Substitutions in a nanobody against an antibiotic biosynthesis monooxygenase

The surface this nanobody covers is mostly helical, with an adjoining patch of beta strand, and it mixes acidic side chains with small and larger nonpolar ones. It belongs to an antibiotic biosynthesis monooxygenase from an Acidimicrobiaceae bacterium. All structures and outcomes here are computed, and none has been checked by experiment.

Target sequence: MQLIYFETVRDSHDNDDLHATAVADMRVLAEETDGFVQWRDRDEGLTYWGVVIFENEEAAVRWSTHPDHARIHNLAEGGLYASIRTIAFDSVRDKSYRDGA

Starting nanobody: QVQLVESGGGLVQPGGRLRLSCAASGFDIKYYRNQWYRQSPGTERELVAAIFNYRDSTDYGDSVKGRFTISRDNAKTTVYLEMNSLKPEDTATYYCSASAIFSQYWGRGTQVTVSS

Backbone model:
Amino acid sequence: MQLIYFETVRDSHDNDDLHATAVADMRVLAEETDGFVQWRDRDEGLTYWGVVIFENEEAAVRWSTHPDHARIHNLAEGGLYASIRTIAFDSVRDKSYRDGA
Amino acid sequence: QVQLVESGGGLVQPGGRLRLSCAASGFDIKYYRNQWYRQSPGTERELVAAIFNYRDSTDYGDSVKGRFTISRDNAKTTVYLEMNSLKPEDTATYYCSASAIFSQYWGRGTQVTVSS
């Protein structure tokens, strides 16, 4: 699996609407990408962060290279974010337990 | 599956009131703009009210300002339209909508009829 950590920081709440709708369309695009596994995020006001998980790097690349991904990014580059950070991780182990099994 | 389901429509007399509800499922409405539109036979669909992500700021069509109020409850994933002082001209099918930059979702509509 590949996990992508993402973080955005804004200077003010003036662009909350553009930020929220950019997140919505980015998540829709990820969920429609073959190999999508999970999206989890946290809104801490001016700091927004989360993770998106794909089955493999090929799936993550399909998402990040989609034309609509670039269009959403171009709207954000218009001064929406003070900083943007992404980190890609490859899984080494994948383990899960079910409580009460 | 994304779904919007309107309810609360019906027949009312002029001067009456109704509350429309729009239950959303399959997505987090707090990341979307939410709107109510309406359409009468033979006309184009028109915006009635919108609620935005910035402090839930609102906008209204000129013909409904002061009479209608849009609101939402993000925890219940529901959008509301309070309609007061209803007029025959408000007779229409009312549609709930949720929109992002590119994505837009529509409900099936609920009928509101204002008649003596």

Residues are numbered sequentially along each chain, without an antibody numbering scheme. Substitutions are always in the nanobody, whose binding loops are CDR1, CDR2 and CDR3. Each variant is made from the running best and compared with it, beginning with the starting design.

What does p.Lys30Asn + p.Arg33Tyr do? In CDR1, Lys30 only grazes target Ala20 and Asp43, while Arg33 rests against target Thr21 and forms a salt bridge with Asp17. Computed binding goes down sharply, and the starting design stays. The model cannot place this variant reliably. Removing two positive charges beside an acidic surface is a plausible cause.

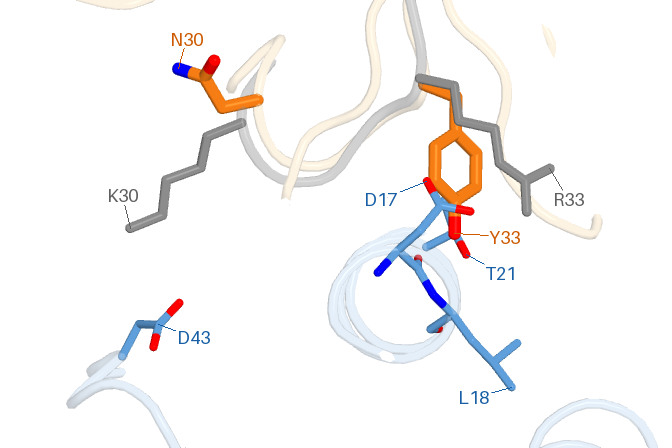
Substitutions p.Lys30Asn + p.Arg33Tyr overlaid on the earlier pose near target Asp17, Thr21 and Asp43, with old side chains gray, new ones orange and target residues blue. In every panel, a dashed line is a polar contact in that particular model; a bond that most other predictions lack is treated as absent in the text.

How does p.Phe52Gly + p.Asn53Ala fare? In CDR2, Phe52 skims target Asp17, and Asn53 hydrogen-bonds to it and touches target Ala20. This is a predicted gain and becomes the running best. Ala53 holds target Asp17 through a backbone hydrogen bond. Nanobody Lys30 gains a salt bridge and Tyr54 a hydrogen bond, both to target Asp43, although Tyr54 leaves target His13 and Ile101 leaves target Leu75. The smaller side chains may let the loop settle closer to the target's strand.

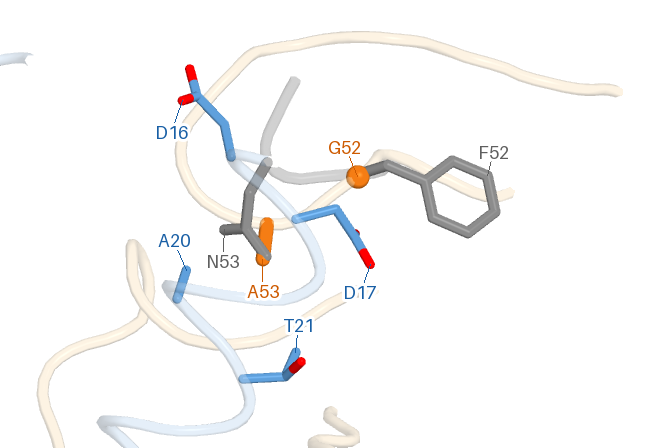
Substitutions p.Phe52Gly + p.Asn53Ala near target Asp16, Asp17, Ala20 and Thr21.

What follows from p.Tyr54Phe + p.Ile101Tyr? Tyr54 lies against target Asp16 and Ala20 and hydrogen-bonds to Asp43. In CDR3, Ile101 contacts target Thr21 and Ala22, with its backbone bonded to Asp25. The pair is expected to hurt badly, and no dependable pose emerges. Phenylalanine lacks the hydroxyl that could bond to target Asp43, and tyrosine may be too large for the isoleucine's place.

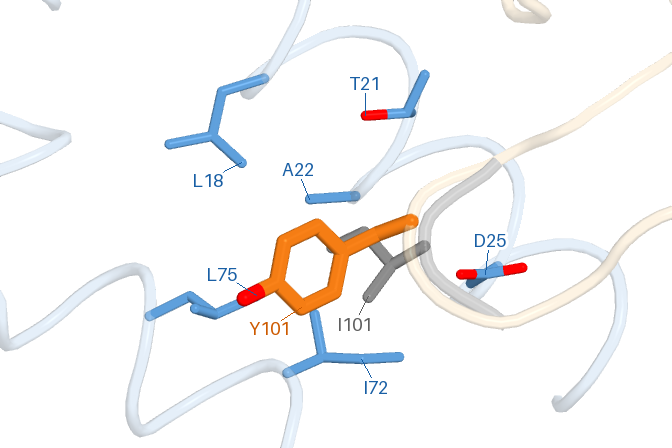
Substitution p.Ile101Tyr near target Thr21, Ala22, Asp25 and Leu75.

Does p.Tyr31Lys + p.Ala100Gly help or hurt? Tyr31 in CDR1 covers target Ala20, Val23, Ala24 and Tyr48, and Ala100 in CDR3 touches target Thr21. By the model, this variant is far less likely to bind, and its position is uncertain. A charged lysine probably suits that largely nonpolar patch poorly, while glycine removes a methyl group and may loosen CDR3.

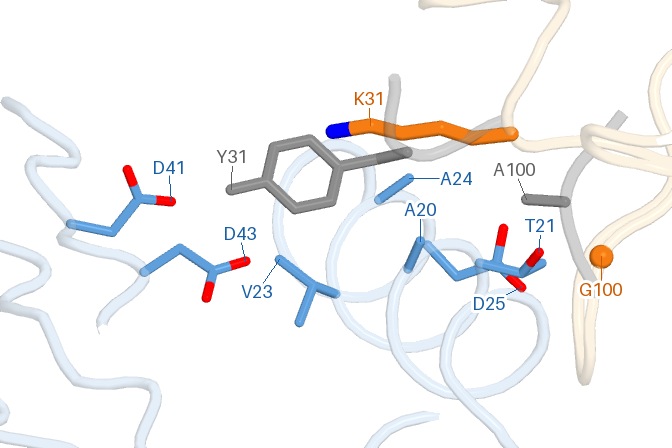
Substitutions p.Tyr31Lys + p.Ala100Gly near target Ala20, Thr21, Val23 and Ala24.

What happens with p.Ala100Leu + p.Ser103Phe? Ala100 meets target Thr21, while Ser103, also in CDR3, hydrogen-bonds to target Asp25 through both backbone and side chain. The result is a large predicted loss, without a trustworthy complex. Both replacements add bulk where room may be limited, and phenylalanine has no hydroxyl to offer the aspartate.

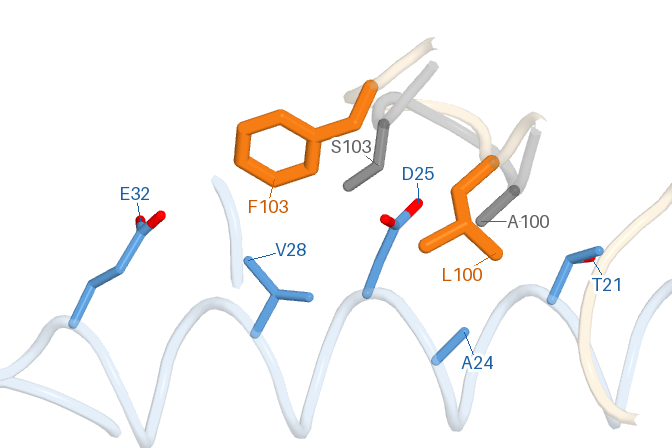
Substitutions p.Ala100Leu + p.Ser103Phe overlaid on the earlier pose near target Thr21, Asp25 and Val28.

And p.Ala100Gln + p.Ser103Val? These replace the same alanine against target Thr21 and the same serine bonded to target Asp25. Computed binding falls steeply, and the model settles on no clear arrangement. Valine is fairly small but cannot hydrogen-bond through its side chain, and glutamine may crowd the target helix. Either could be responsible.

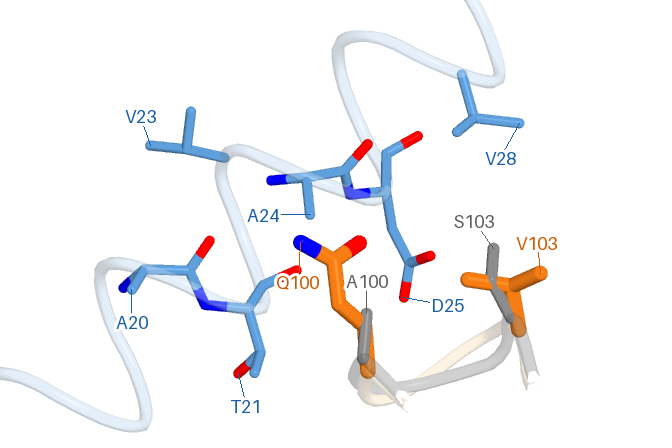
Substitutions p.Ala100Gln + p.Ser103Val overlaid on the earlier pose near target Thr21, Ala24 and Asp25.

What is the effect of p.Tyr32Glu + p.Ser103Glu? Tyr32 in CDR1 leans on target Ala24, next to the Asp25 that nanobody Ser103 engages. The substitutions are expected to hurt greatly, leaving the docking unresolved. Two added negative charges near target Asp25 would probably be repelled, and an aromatic contact is removed too.

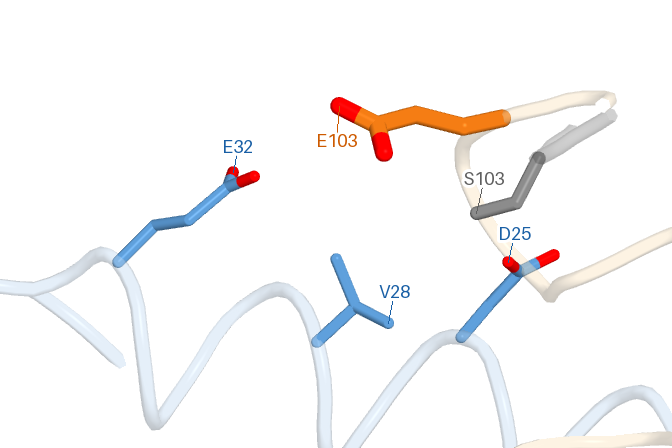
Substitution p.Ser103Glu overlaid on the earlier pose near target Asp25, Val28 and Glu32.

How does p.Tyr31Lys + p.Tyr32Asp compare? Together these tyrosines cover target Ala20, Val23, Ala24 and Tyr48. The model rates the variant much less likely to bind and gives no reliable placement. Charged groups are costly to strip of water, so they are probably poor replacements for rings on this nonpolar stretch.

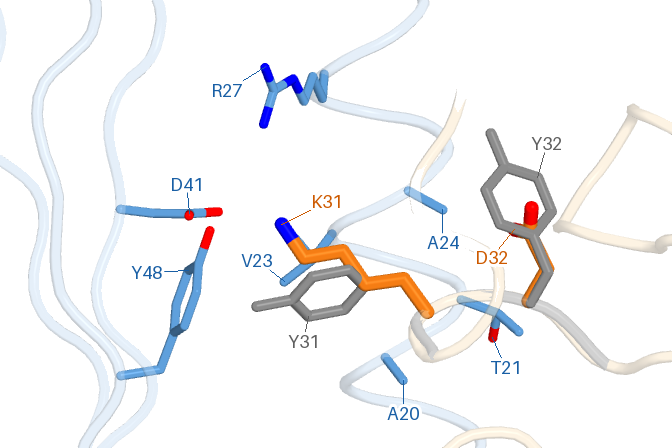
Substitutions p.Tyr31Lys + p.Tyr32Asp overlaid on the earlier pose near target Ala20, Val23, Ala24 and Tyr48.

What comes of p.Asn34Leu + p.Ser103Thr? Asn34 in CDR1 has no consistent contact with the target, and Ser103 hydrogen-bonds to target Asp25. Computed binding goes up substantially, making this the running best. Thr103 keeps the backbone and side-chain bonds, and Leu34 also stays clear of the target, so the contacts do not explain the gain. Threonine may hold its hydroxyl more rigidly, or leucine may support CDR1 from within the fold.

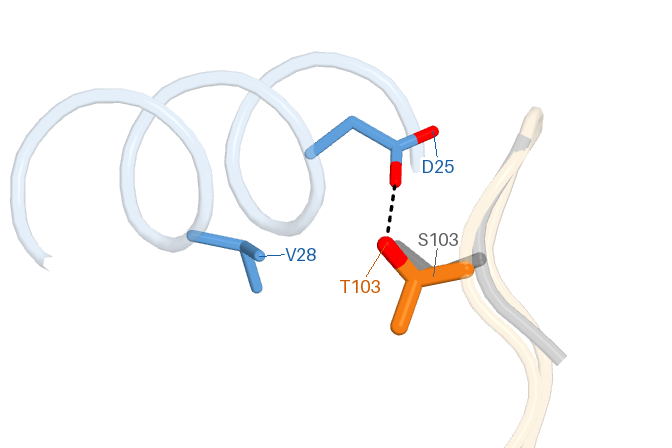
Substitution p.Ser103Thr near target Asp25 and Val28.

What about p.Ala53Asn + p.Thr103Ser, which restores two starting residues? Ala53 has a backbone bond to target Asp17, and Thr103 bonds to target Asp25. A large predicted loss follows. Those bonds persist and Asn53 touches target Ala20 again, but nanobody Arg33 loses its close packing with target Asp17. The shift is small for such an outcome. Since Leu34 is still present, alanine at 53, threonine at 103 or both appear to matter.

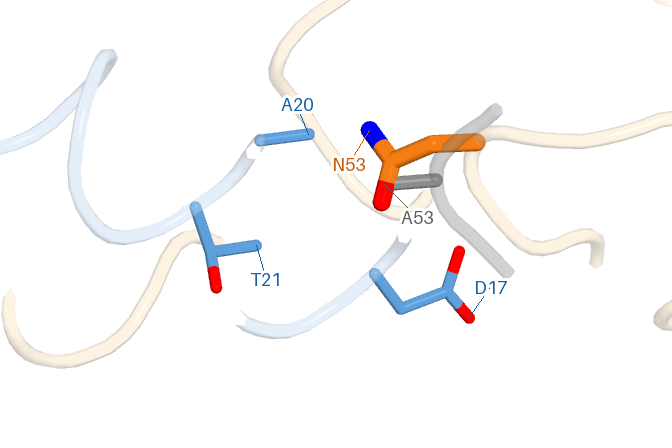
Substitution p.Ala53Asn near target Asp17, Ala20 and Thr21.

Where does p.Tyr31Asn + p.Tyr54Asn lead? Tyr31 covers the patch around target Val23, while Tyr54 lies along target Asp16, His19 and Ala20 and bonds to Asp43. This variant is far less likely to bind, by the model, and its pose is doubtful. Short, polar asparagines probably cannot fill the space of either ring.

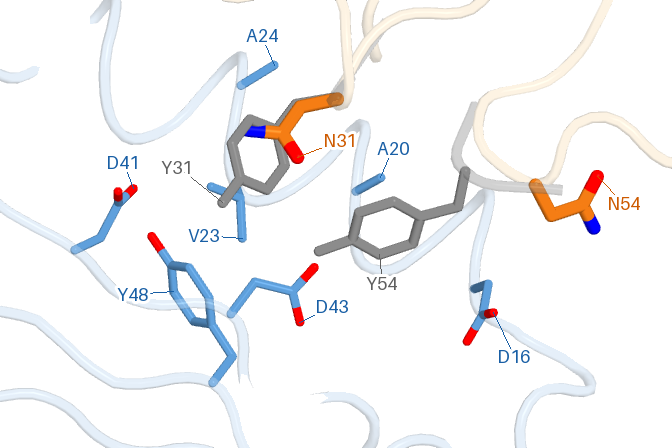
Substitutions p.Tyr31Asn + p.Tyr54Asn overlaid on the earlier pose near target Asp16, Val23, Asp43 and Tyr48.

How does the model judge p.Ala53Tyr + p.Ala100Asn? The two alanines sit against target Asp17 and Thr21, respectively. Computed binding drops heavily, with no credible docking. Both positions lie close to the target helix, so larger side chains may keep the loops from seating.

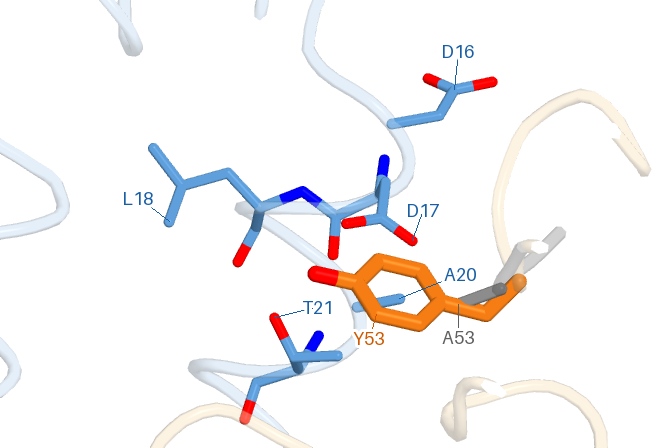
Substitution p.Ala53Tyr overlaid on the earlier pose near target Asp17, Ala20 and Thr21.

What does p.Tyr32Gly + p.Ser99Tyr bring? Tyr32 rests on target Ala24, and Ser99 in CDR3 just brushes target Thr21. It brings a large predicted loss and an uncertain complex. Glycine gives up the ring's contact, and a new ring on another loop may obstruct the interface instead of filling the gap.

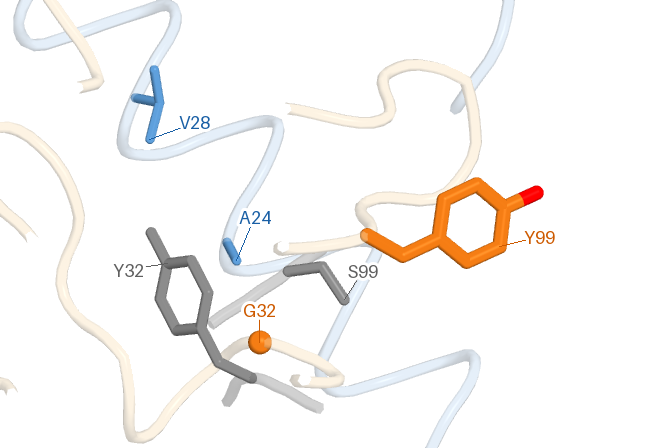
Substitutions p.Tyr32Gly + p.Ser99Tyr near target Ala24 and Val28.

Which way does p.Tyr31Phe + p.Asp56Gly move the prediction? Tyr31 contacts target Ala20, Val23, Ala24 and Tyr48, while Asp56 in CDR2 makes no lasting contact. The pair is expected to help and is carried forward as the running best. Phe31 keeps those partners except target Ala24, Gly56 stays off the target, and nanobody Arg55 loses contact with target His13. New contacts do not account for the gain. Phenylalanine may suit the nonpolar patch better, or removing a negative charge may ease the approach to an acidic surface.

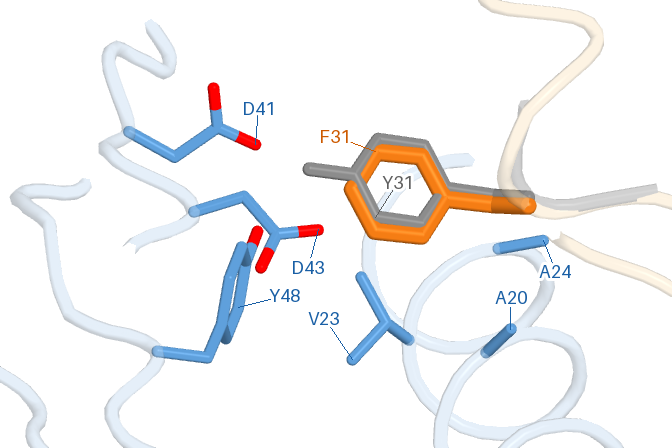
Substitution p.Tyr31Phe near target Ala20, Val23, Ala24 and Tyr48.

What results from p.Phe31Met + p.Tyr54Asn? Phe31 touches target Ala20, Val23 and Tyr48, and Tyr54 spans target Asp16, His19, Ala20 and Asp43. Computed binding goes down. Met31 retains the phenylalanine's partners, but Asn54 only grazes target Asp16, the hydrogen bond to target Asp43 disappears, and nanobody Lys30 no longer rests against that aspartate. This points toward position 54, though it is not tested alone. The loss is milder than with asparagine at both positions, suggesting that nonpolar character at 31 matters.

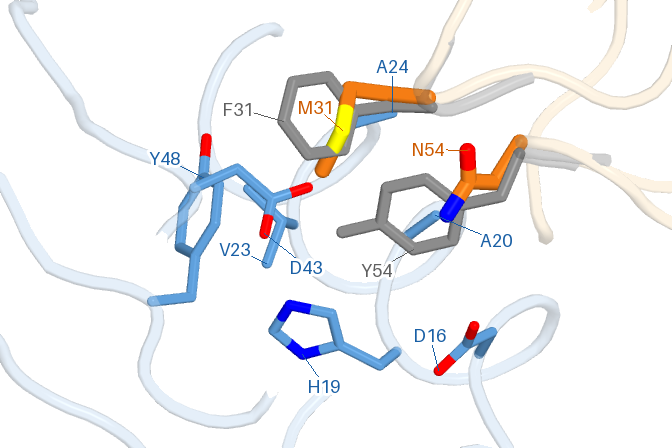
Substitutions p.Phe31Met + p.Tyr54Asn near target Asp16, Val23, Asp43 and Tyr48.

How does p.Arg33Ser + p.Ile101Met turn out? Arg33 touches target Thr21 and pairs with Asp17. Ile101 now contacts target Thr21, Ala22 and Leu75, with its backbone bonded to Asp25. The variant is expected to hurt severely, and the model finds no convincing fit. Serine cannot form the salt bridge, and flexible methionine may fit less snugly than branched isoleucine.

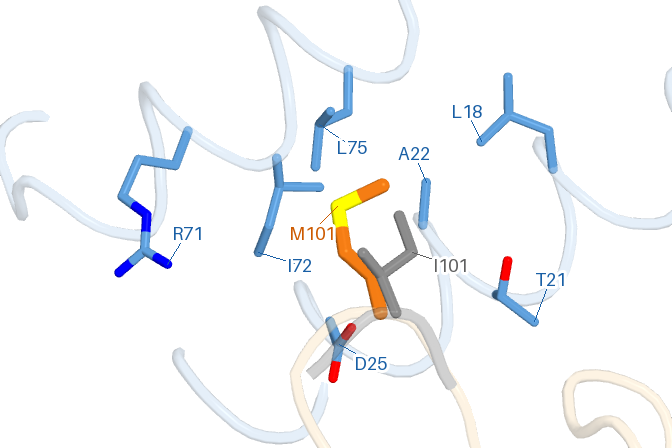
Substitution p.Ile101Met overlaid on the earlier pose near target Thr21, Ala22, Asp25 and Leu75.

What happens with p.Arg33Asn + p.Phe102Lys? Arg33 forms the salt bridge to target Asp17, and Phe102 in CDR3 lies against target Asp25, Arg71 and Ile72. The predicted loss is large. Asn33 hardly reaches target Asp17 or Thr21. Lys102 keeps the backbone bond to target Asp25 but trades the ring's contacts for a salt bridge with target Asp68. Nanobody Tyr54 gains a hydrogen bond to target His19, while Ile101 loses target Leu75. The new polar contacts apparently cannot replace the original charge pair and nonpolar packing.

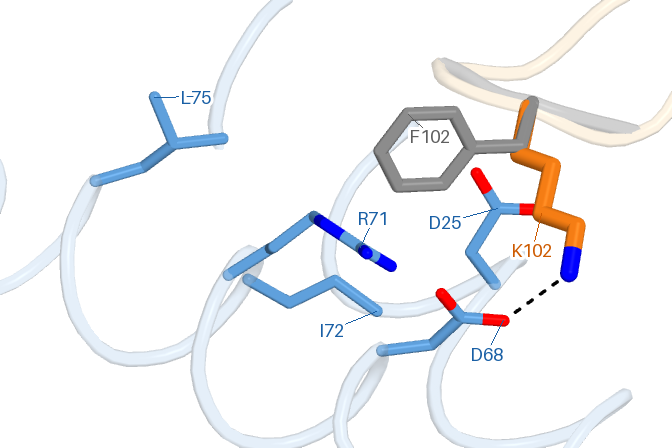
Substitution p.Phe102Lys near target Asp25, Asp68, Arg71 and Ile72.

How does p.Thr103Asp + p.Tyr105Ser perform? Thr103 hydrogen-bonds to target Asp25, and Tyr105 in CDR3 lightly touches target Val28. By the model, binding becomes much less likely, with no pose it can trust. Aspartate probably puts like charges face to face where a hydroxyl donated a bond, though losing the tyrosine may contribute.

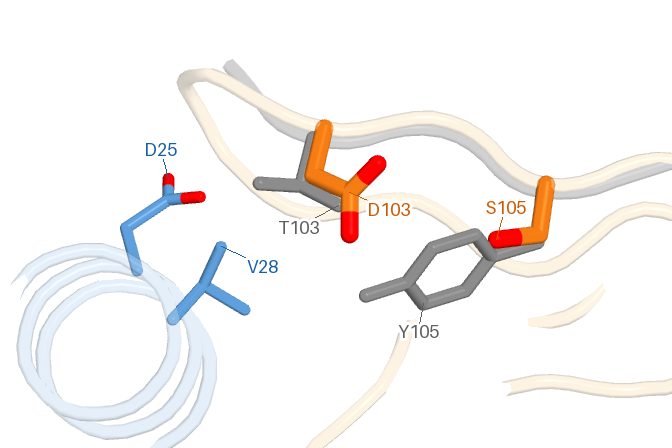
Substitutions p.Thr103Asp + p.Tyr105Ser overlaid on the earlier pose near target Asp25 and Val28.

The best design overall carries p.Tyr31Phe + p.Asn34Leu + p.Phe52Gly + p.Asn53Ala + p.Asp56Gly + p.Ser103Thr. Its predicted binding is far better than that of the starting design, and the model is confident in its interface.

Final nanobody: QVQLVESGGGLVQPGGRLRLSCAASGFDIKFYRLQWYRQSPGTERELVAAIGAYRGSTDYGDSVKGRFTISRDNAKTTVYLEMNSLKPEDTATYYCSASAIFTQYWGRGTQVTVSS

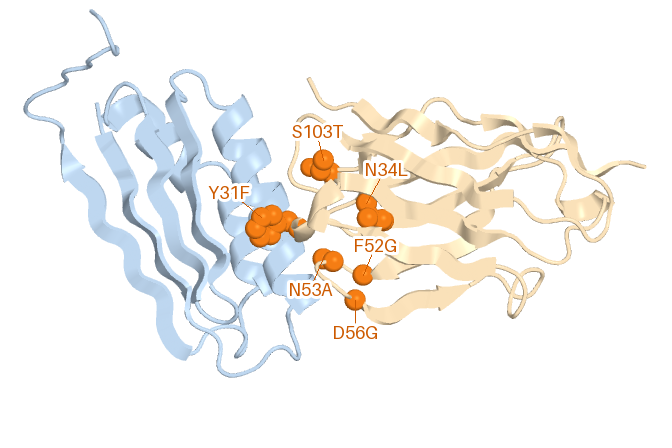
The final complex, with the target pale blue, the nanobody pale orange and side chains that differ from the start as orange spheres.

Because substitutions come in pairs, the preferences at single positions remain inferences. The predictions favor a binder that gives each of three target aspartates a suitable partner. Target Asp17 takes the positive charge of nanobody Arg33 and the backbone of Ala53. Target Asp43 takes nanobody Lys30 and the hydroxyl of Tyr54. Target Asp25 takes the backbone of nanobody residues 101 to 103 and a small hydroxyl-bearing side chain at 103, threonine in the best design.

Around these polar anchors, the predictions favor nonpolar contact: nanobody Phe31 on target Ala20, Val23 and Tyr48, Tyr32 on target Ala24, Ile101 on target Thr21, Ala22 and Leu75, and Phe102 on target Arg71 and Ile72. Small residues appear to suit nanobody positions 52, 53 and 100, with alanine preferred at 100. Leu34 and Gly56 accompany predicted gains without steadily touching the target. The changes to avoid, by the model, are removing Arg33, placing acids near target Asp25, adding bulk at nanobody positions 53, 100 or 103, and replacing the interface's aromatic rings with charged or short side chains.